# Mutating a nanobody against a DUF1798 family protein

The target is a DUF1798 family protein, or possibly one domain of it.

Target sequence: MLQQCIESLMNDIIRIEHYFKASKDGQQFNFVMDIQPFTEKVDKHLSMLENYKVQVISLPLMNEKKYQLMIAHIKDLSVSCFFSKTSKKVFIDQFKAVKHELHYLNRMINT

Its site combines helical surface and loops. It includes hydrophobic F31, V79 and F83, acidic D43 and D76, and basic K75 and K85.

The binder is a nanobody, with binding loops CDR1, CDR2 and CDR3.

Starting sequence: QVQLQESGGGLVQPGGSLRLSCAASGTGFRLYLLGWYRQAPGKERELVASIGGDDDTQYAESVEGRFTISRDNVKNTLYLQMNSLKPEDTAMYYCRDFTHRSWGQGTQVTVSS

Predicted structure:
């Protein structure tokens, strides 16, 4: 179950990156048809991860603050990826941080 | 945490106008995905209008041409200009910040003769 939650979120950030590139290339996204369904899916995956919060924050390089920042960054990215005006520097910094943390979690649960 | 506070609701006759305001706290307001929802008695909360980080807007079919969503990024305030109001527009109106998943408390709009 925790492994599946992390895999789902890793897939979500892959989609976030694709949406960001598409929006920078000029693609427009519809709120009802595109944005809302995706953010609801991401939020569902985050709510499933919450069931494992104690296990996650107990890992050597995790704590409550890092967990909450990761959640907040994923929520922000899930919306900001759809807008061409989103700062590339801010987006990439947040995206890399989330990607690094999800890869760490994935490695730690597969040992 | 983003806090949202609506204002500007009230009682108005059919054909009248109101302007709703939603003051937001926090930074980065200009990039938020924001919207107005409404909930009439006995009905589900429904989207009225949205405005994205690119300032693109979307409206429910029932209000298009009558309502205008806008924002002031200096004042961190979202607006809904409601013209040609009808009794069926009577509802509690809520401000929504999709980026932070936050709701306001709501402001009542009543359209009655």

Numbering is sequential along each chain and follows no antibody scheme. All structures and binding effects here are computed, not measured. Each mutant is built on and compared with the template, the best design so far.

## 1. D54E and T99I

In the binder's CDR2, D54 lies against target F83 and S84 and hydrogen-bonds to S84 and the S84–K85 backbone. T99, in CDR3, grazes target K75, D76 and V79. The binder bearing both mutations is predicted to perform like the template, which stays.

E54 still bonds to target S84, and I99 rests against D76 and V79, but binder D55 loses its salt bridge to target K85. Gains and losses may cancel.

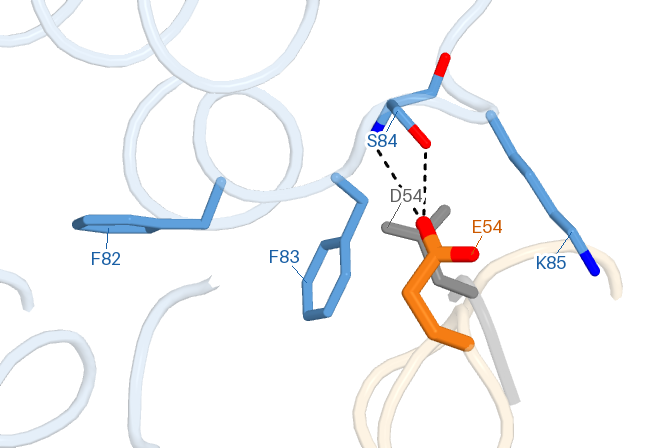
D54E near target F83, S84 and K85, with the old side chain gray, the new one orange and target residues blue. The close-ups each come from a single predicted structure, whose polar contacts are dashed; the text follows the consensus of the predictions, so the two can differ.

## 2. D54E and F98V

The mutation at D54, beside the target's S84 loop, is now paired with one at CDR3's F98, which contacts target F31. Predicted binding is tentatively unchanged, and neither is kept.

E54 preserves the loop hydrogen bonds and V98 still reaches target F31, although the D55 bridge again disappears. Both replacements seem able to do the old residues' jobs.

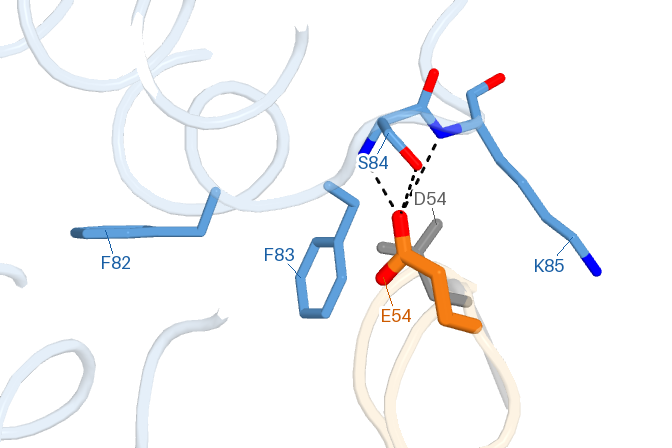
D54E beside target F82, F83, S84 and K85.

## 3. S50F

Binder S50, in CDR2, only brushes target F31. The S50F variant is predicted to bind more tightly and becomes the template.

F50 settles against target F31, plausibly burying more hydrophobic surface. CDR1 changes too: R30 forms a salt bridge with target D76 and Y32 meets S80 and F83, while L31 leaves K85.

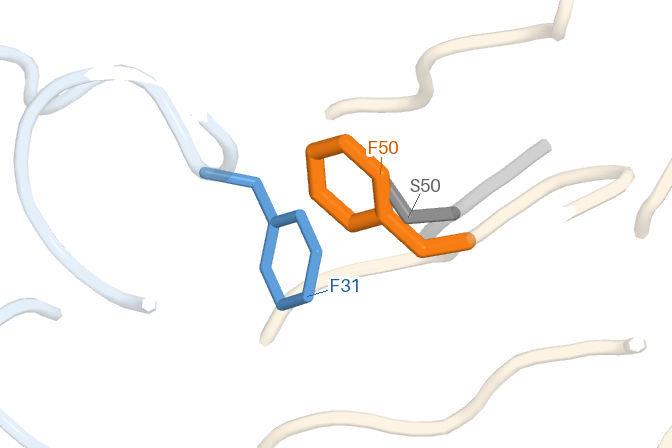
S50F beside target F31.

## 4. G53L

Binder G53, in CDR2, sits at the fringe of target F83 and K85. The prediction for G53L is much poorer binding, so it is dropped.

L53 reaches target F83, but the contacts just gained by binder R30 and Y32 vanish. In this template, the added bulk may shift how the binder sits.

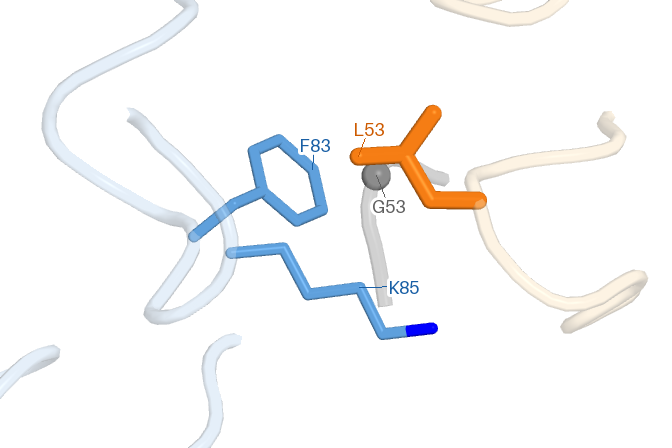
G53L beside target F83 and K85.

## 5. D54I and T99I

Binder D54 hydrogen-bonds to the target's S84 loop, and T99 now rests against target D76. With isoleucine at both positions, the model suggests a far poorer binder, and the template stands.

No reliable bound arrangement emerges. T99I was tolerated alongside E54, so suspicion falls on I54, whose side chain cannot hydrogen-bond, though neither mutation is isolated.

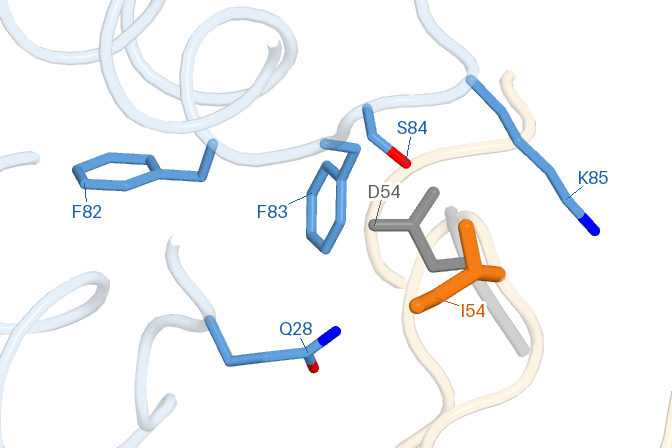
D54I, laid onto the template's pose, near target F83, S84 and K85.

## 6. L33F and G53D

Binder L33, in CDR1, touches target F31, V79 and F83, while G53 skirts F83 and K85. In short, binding is expected to be much worse, and both mutations are discarded.

F33 gains target S80 but loses F31, and D53 forms no salt bridge with nearby K85. Binder R30 and Y32 also lose their contacts. The ring may fit poorly, but either mutation could be responsible.

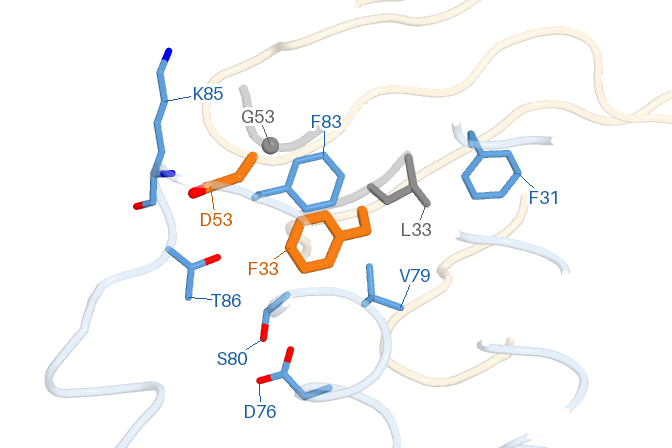
L33F and G53D with target F31, V79, S80, F83 and K85.

## 7. T99N

Binder T99 lies against target D76 without hydrogen-bonding to it. The binder bearing T99N outperforms the template in the model and replaces it.

N99 hydrogen-bonds to target D76 and contacts V79. An amide is a natural partner for a carboxylate, which probably explains the gain. Binder L31 also returns to target K85, although the R30 bridge and Y32 packing are lost.

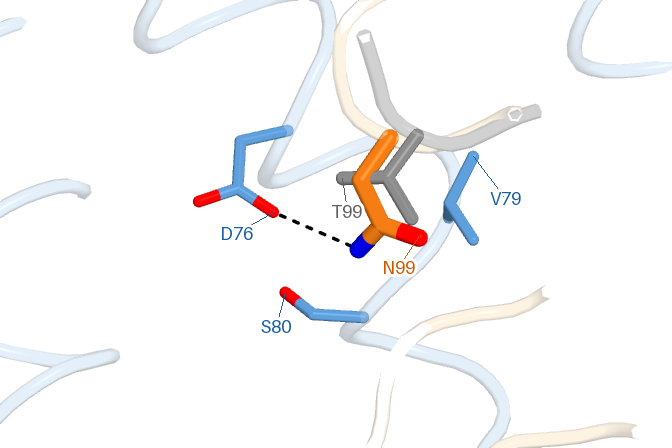
T99N beside target D76, V79 and S80.

## 8. Y32L and G53L

Binder Y32 now only grazes target D76, and G53 remains near F83 and K85. Predicted binding after these mutations is sharply reduced, and neither is retained.

L32 finds no lasting partner. L53 contacts target F83 and K85, but neighboring D54 loses F83 and its bond to the S84 backbone. Leucine may be crowding CDR2 here, though losing the tyrosine could also matter.

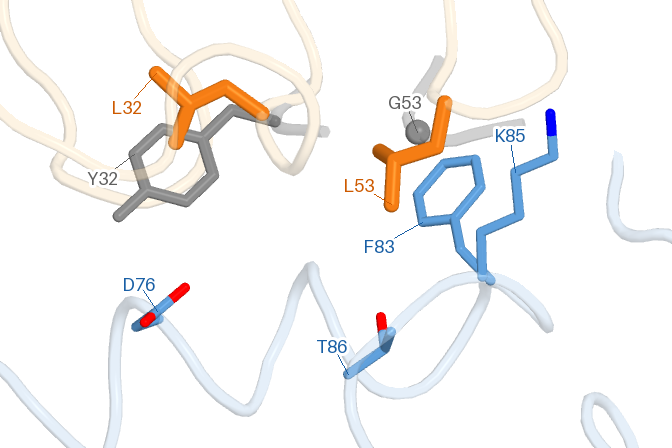
G53L and Y32L with target D76, F83, K85 and T86.

## 9. G53L and Q58D

Both CDR2 residues make only slight contact, G53 with target F83 and K85, and Q58 with N30, F31 and V32. This variant is predicted to bind far less tightly and is set aside.

L53 reaches target F83, but D58 holds nothing, binder D54 no longer presses on S84, and D55 loses its K85 bridge. As with the earlier L53 mutants, one new contact seems to cost established ones.

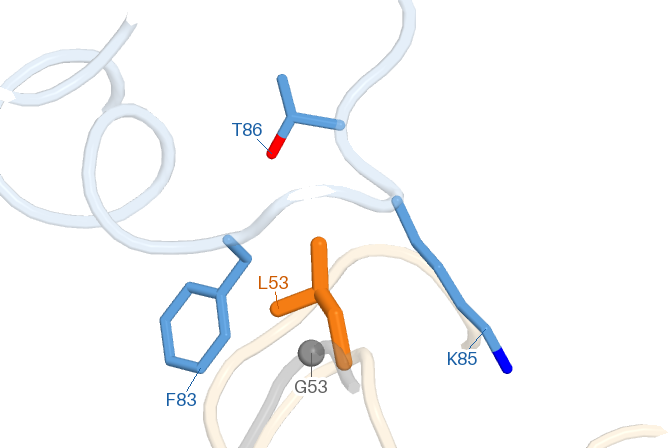
G53L near target F83, K85 and T86.

## 10. R101M

Binder R101, in CDR3, forms a salt bridge with target D43, lies along K75, and hydrogen-bonds to the K75 backbone and S78. The computed verdict on R101M is much poorer binding, so arginine stays.

The model cannot place this mutant with confidence. Methionine is long but has neither the charge nor the hydrogen-bond donors of arginine, suggesting that this polar network anchors the binder.

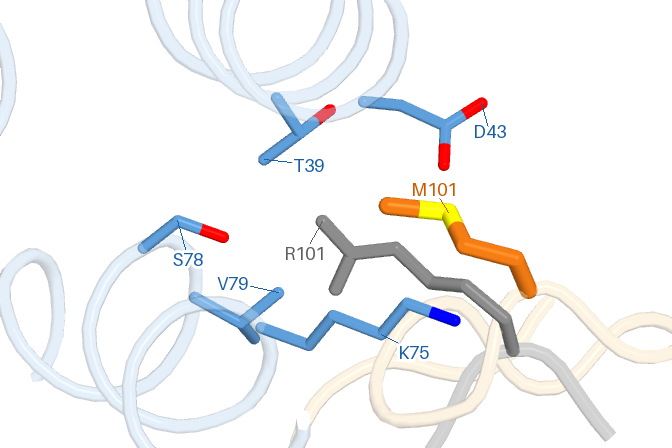
R101M among target T39, D43, K75, S78 and V79.

## 11. D56S

Binder D56, in CDR2, lightly touches target F83. D56S gives a likely poorer binder in the model and is not kept.

S56 makes no persistent contact, and binder D54 loses its hydrogen bonds and packing with target S84. D56 may help by holding CDR2 in shape.

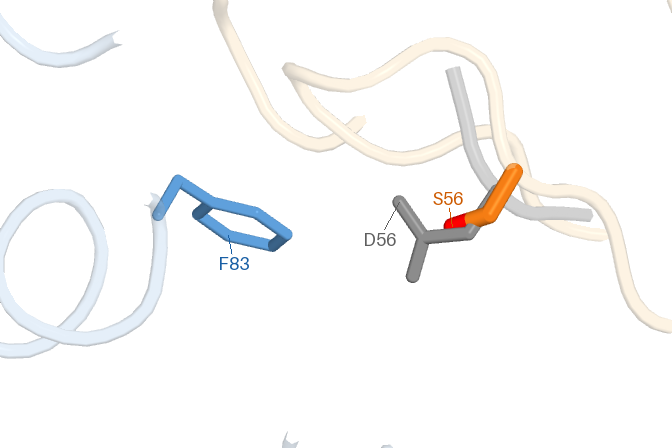
D56S near target F83.

## 12. F50S and G53L

Binder F50 rests on target F31, and G53 borders F83 and K85. Restoring serine while adding leucine is expected to give better binding, and this mutant becomes the template.

S50 has little contact with target F31, but L53 lies against F83 and K85, and binder Y32 gains S80, F83 and T86. Every earlier L53 mutant carried F50, so the two bulky residues may be incompatible, with leucine fitting once position 50 is small.

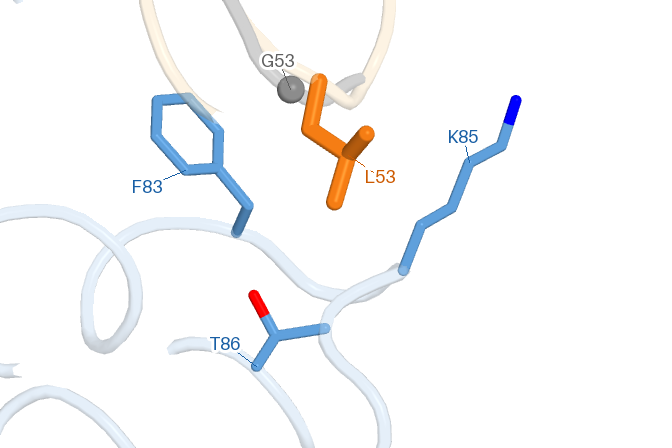
G53L with target F83, K85 and T86.

## 13. G52S and H100R

Binder G52, in CDR2, skims target F83, and H100, in CDR3, skims D76. The double mutant is predicted to underperform the template, which stays.

S52 contacts target F83 and R100 forms a salt bridge with D76, while binder Q58 loses a hydrogen bond to the F31 backbone. The contacts do not clearly explain the decline, and a new salt bridge is no guarantee of a predicted gain.

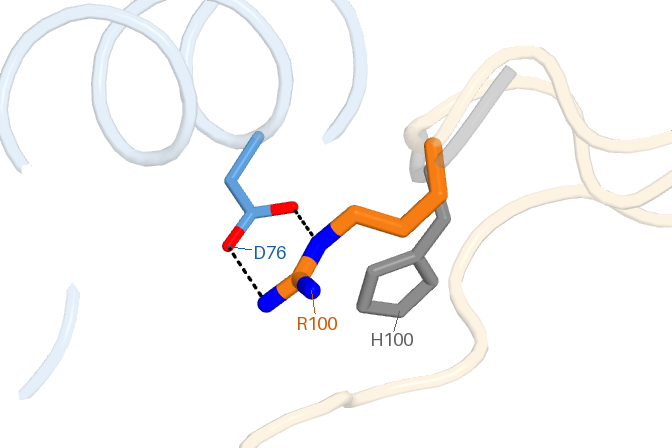
H100R beside target D76.

## 14. R30Y and D55Y

Binder R30 now leans on target V90, and D55 only brushes K85. Modelled binding is tentatively unchanged, and neither mutation is carried forward.

Each tyrosine reproduces the contact of the residue it replaces. Neither charge appears essential in this template.

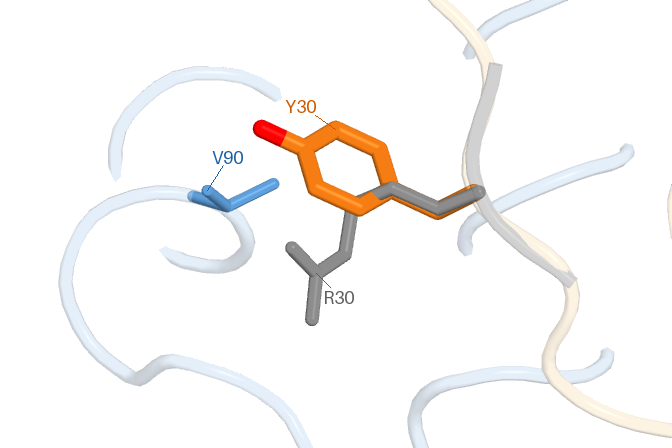
R30Y beside target V90.

## 15. L33V

Binder L33 spans target F31, V79 and F83. The L33V variant is predicted to bind less tightly, so leucine remains.

The shorter valine misses target F31, and binder Y32 loses S80, F83 and T86. Phenylalanine also lost F31, suggesting that leucine's shape matters as well as its hydrophobicity.

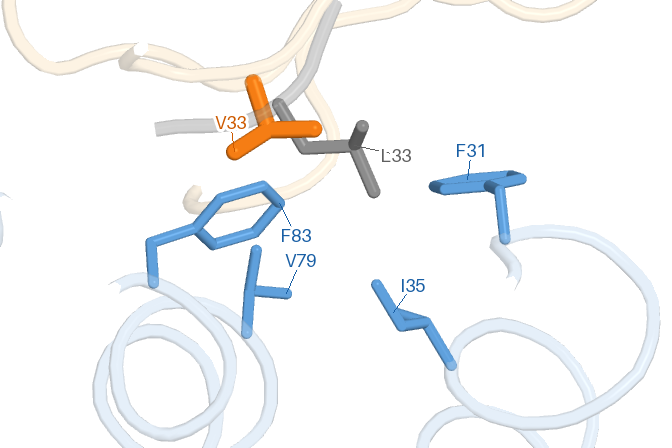
L33V among target F31, I35, V79 and F83.

## 16. Q58Y

Binder Q58 hydrogen-bonds to the backbone of target F31 and V32 and touches V32. Q58Y leaves predicted binding about the same, and the template is unchanged.

Y58 gives up those bonds and lies against both residues, apparently an even trade of polar for hydrophobic contact.

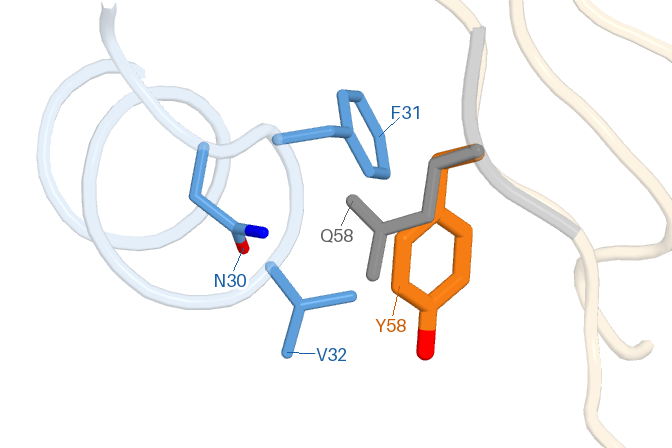
Q58Y beside target N30, F31 and V32.

## 17. G52N and D54P

Binder G52 sits at the edge of target F83, and D54 hydrogen-bonds to the S84 loop. The model points to a far poorer binder, and both mutations are dropped.

N52 contacts target F83, but binder L53 loses it, and P54 merely touches K85. Proline cannot replace aspartate's hydrogen bonds and may distort CDR2, though N52 could share the blame.

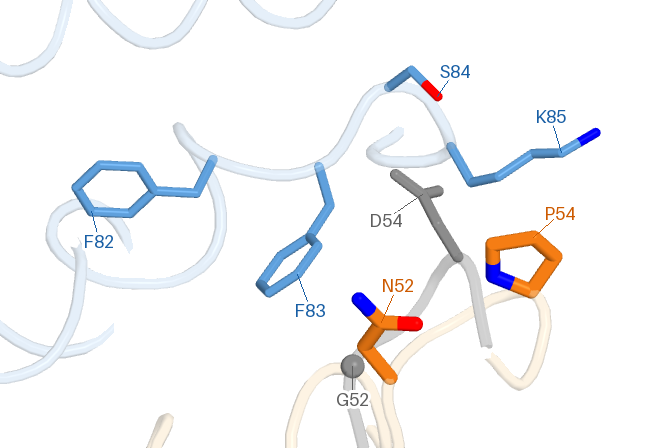
D54P and G52N near target F83, S84 and K85.

## 18. G28N and Q58Y

Binder G28, in CDR1, has no regular target partner, while Q58 bonds to the backbone of target F31 and V32. Binding is expected to be better, and this mutant becomes the template.

Y58 again lies against target F31 and V32, and N28 stays clear of the target. Since Q58Y alone was neutral, G28N appears to contribute, alone or with Y58, but the contacts do not show how.

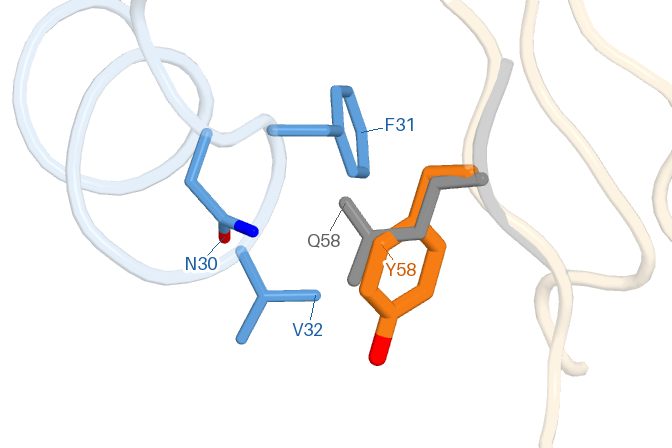
Q58Y with target N30, F31 and V32.

## The resulting design

The best design carries G28N, G53L, Q58Y and T99N. It is predicted to bind far better than the starting nanobody, with a confidently modelled interface.

Final sequence: QVQLQESGGGLVQPGGSLRLSCAASGTNFRLYLLGWYRQAPGKERELVASIGLDDDTYYAESVEGRFTISRDNVKNTLYLQMNSLKPEDTAMYYCRDFNHRSWGQGTQVTVSS

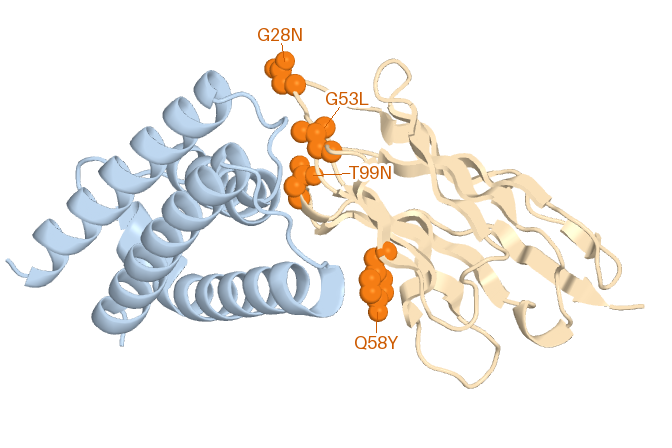
The final complex, with the target pale blue, the binder pale orange and side chains that differ from the start as orange spheres.

## What this target wants

The predictions favor hydrophobic cover over target F31, V79 and F83. Leucine suits binder position 33, which touches all three. Binder L47, Y58 and F98 surround F31, while Y32 and L53 cover F83. Position 58 accepts glutamine or tyrosine.

Polar contacts flank this patch. The predictions favor arginine at binder 101 for target D43, K75 and S78, asparagine at 99 for D76, and an acidic hydrogen-bond acceptor at 54 for the S84–K85 loop. Binder D56 and N28 may help indirectly.

They disfavor removing the polar groups at binder 54 or 101, resizing L33, and combining F50 with L53. Added contacts are often predicted to cost more than they bring when they displace neighboring ones, so each mutation is best judged in the template that carries it.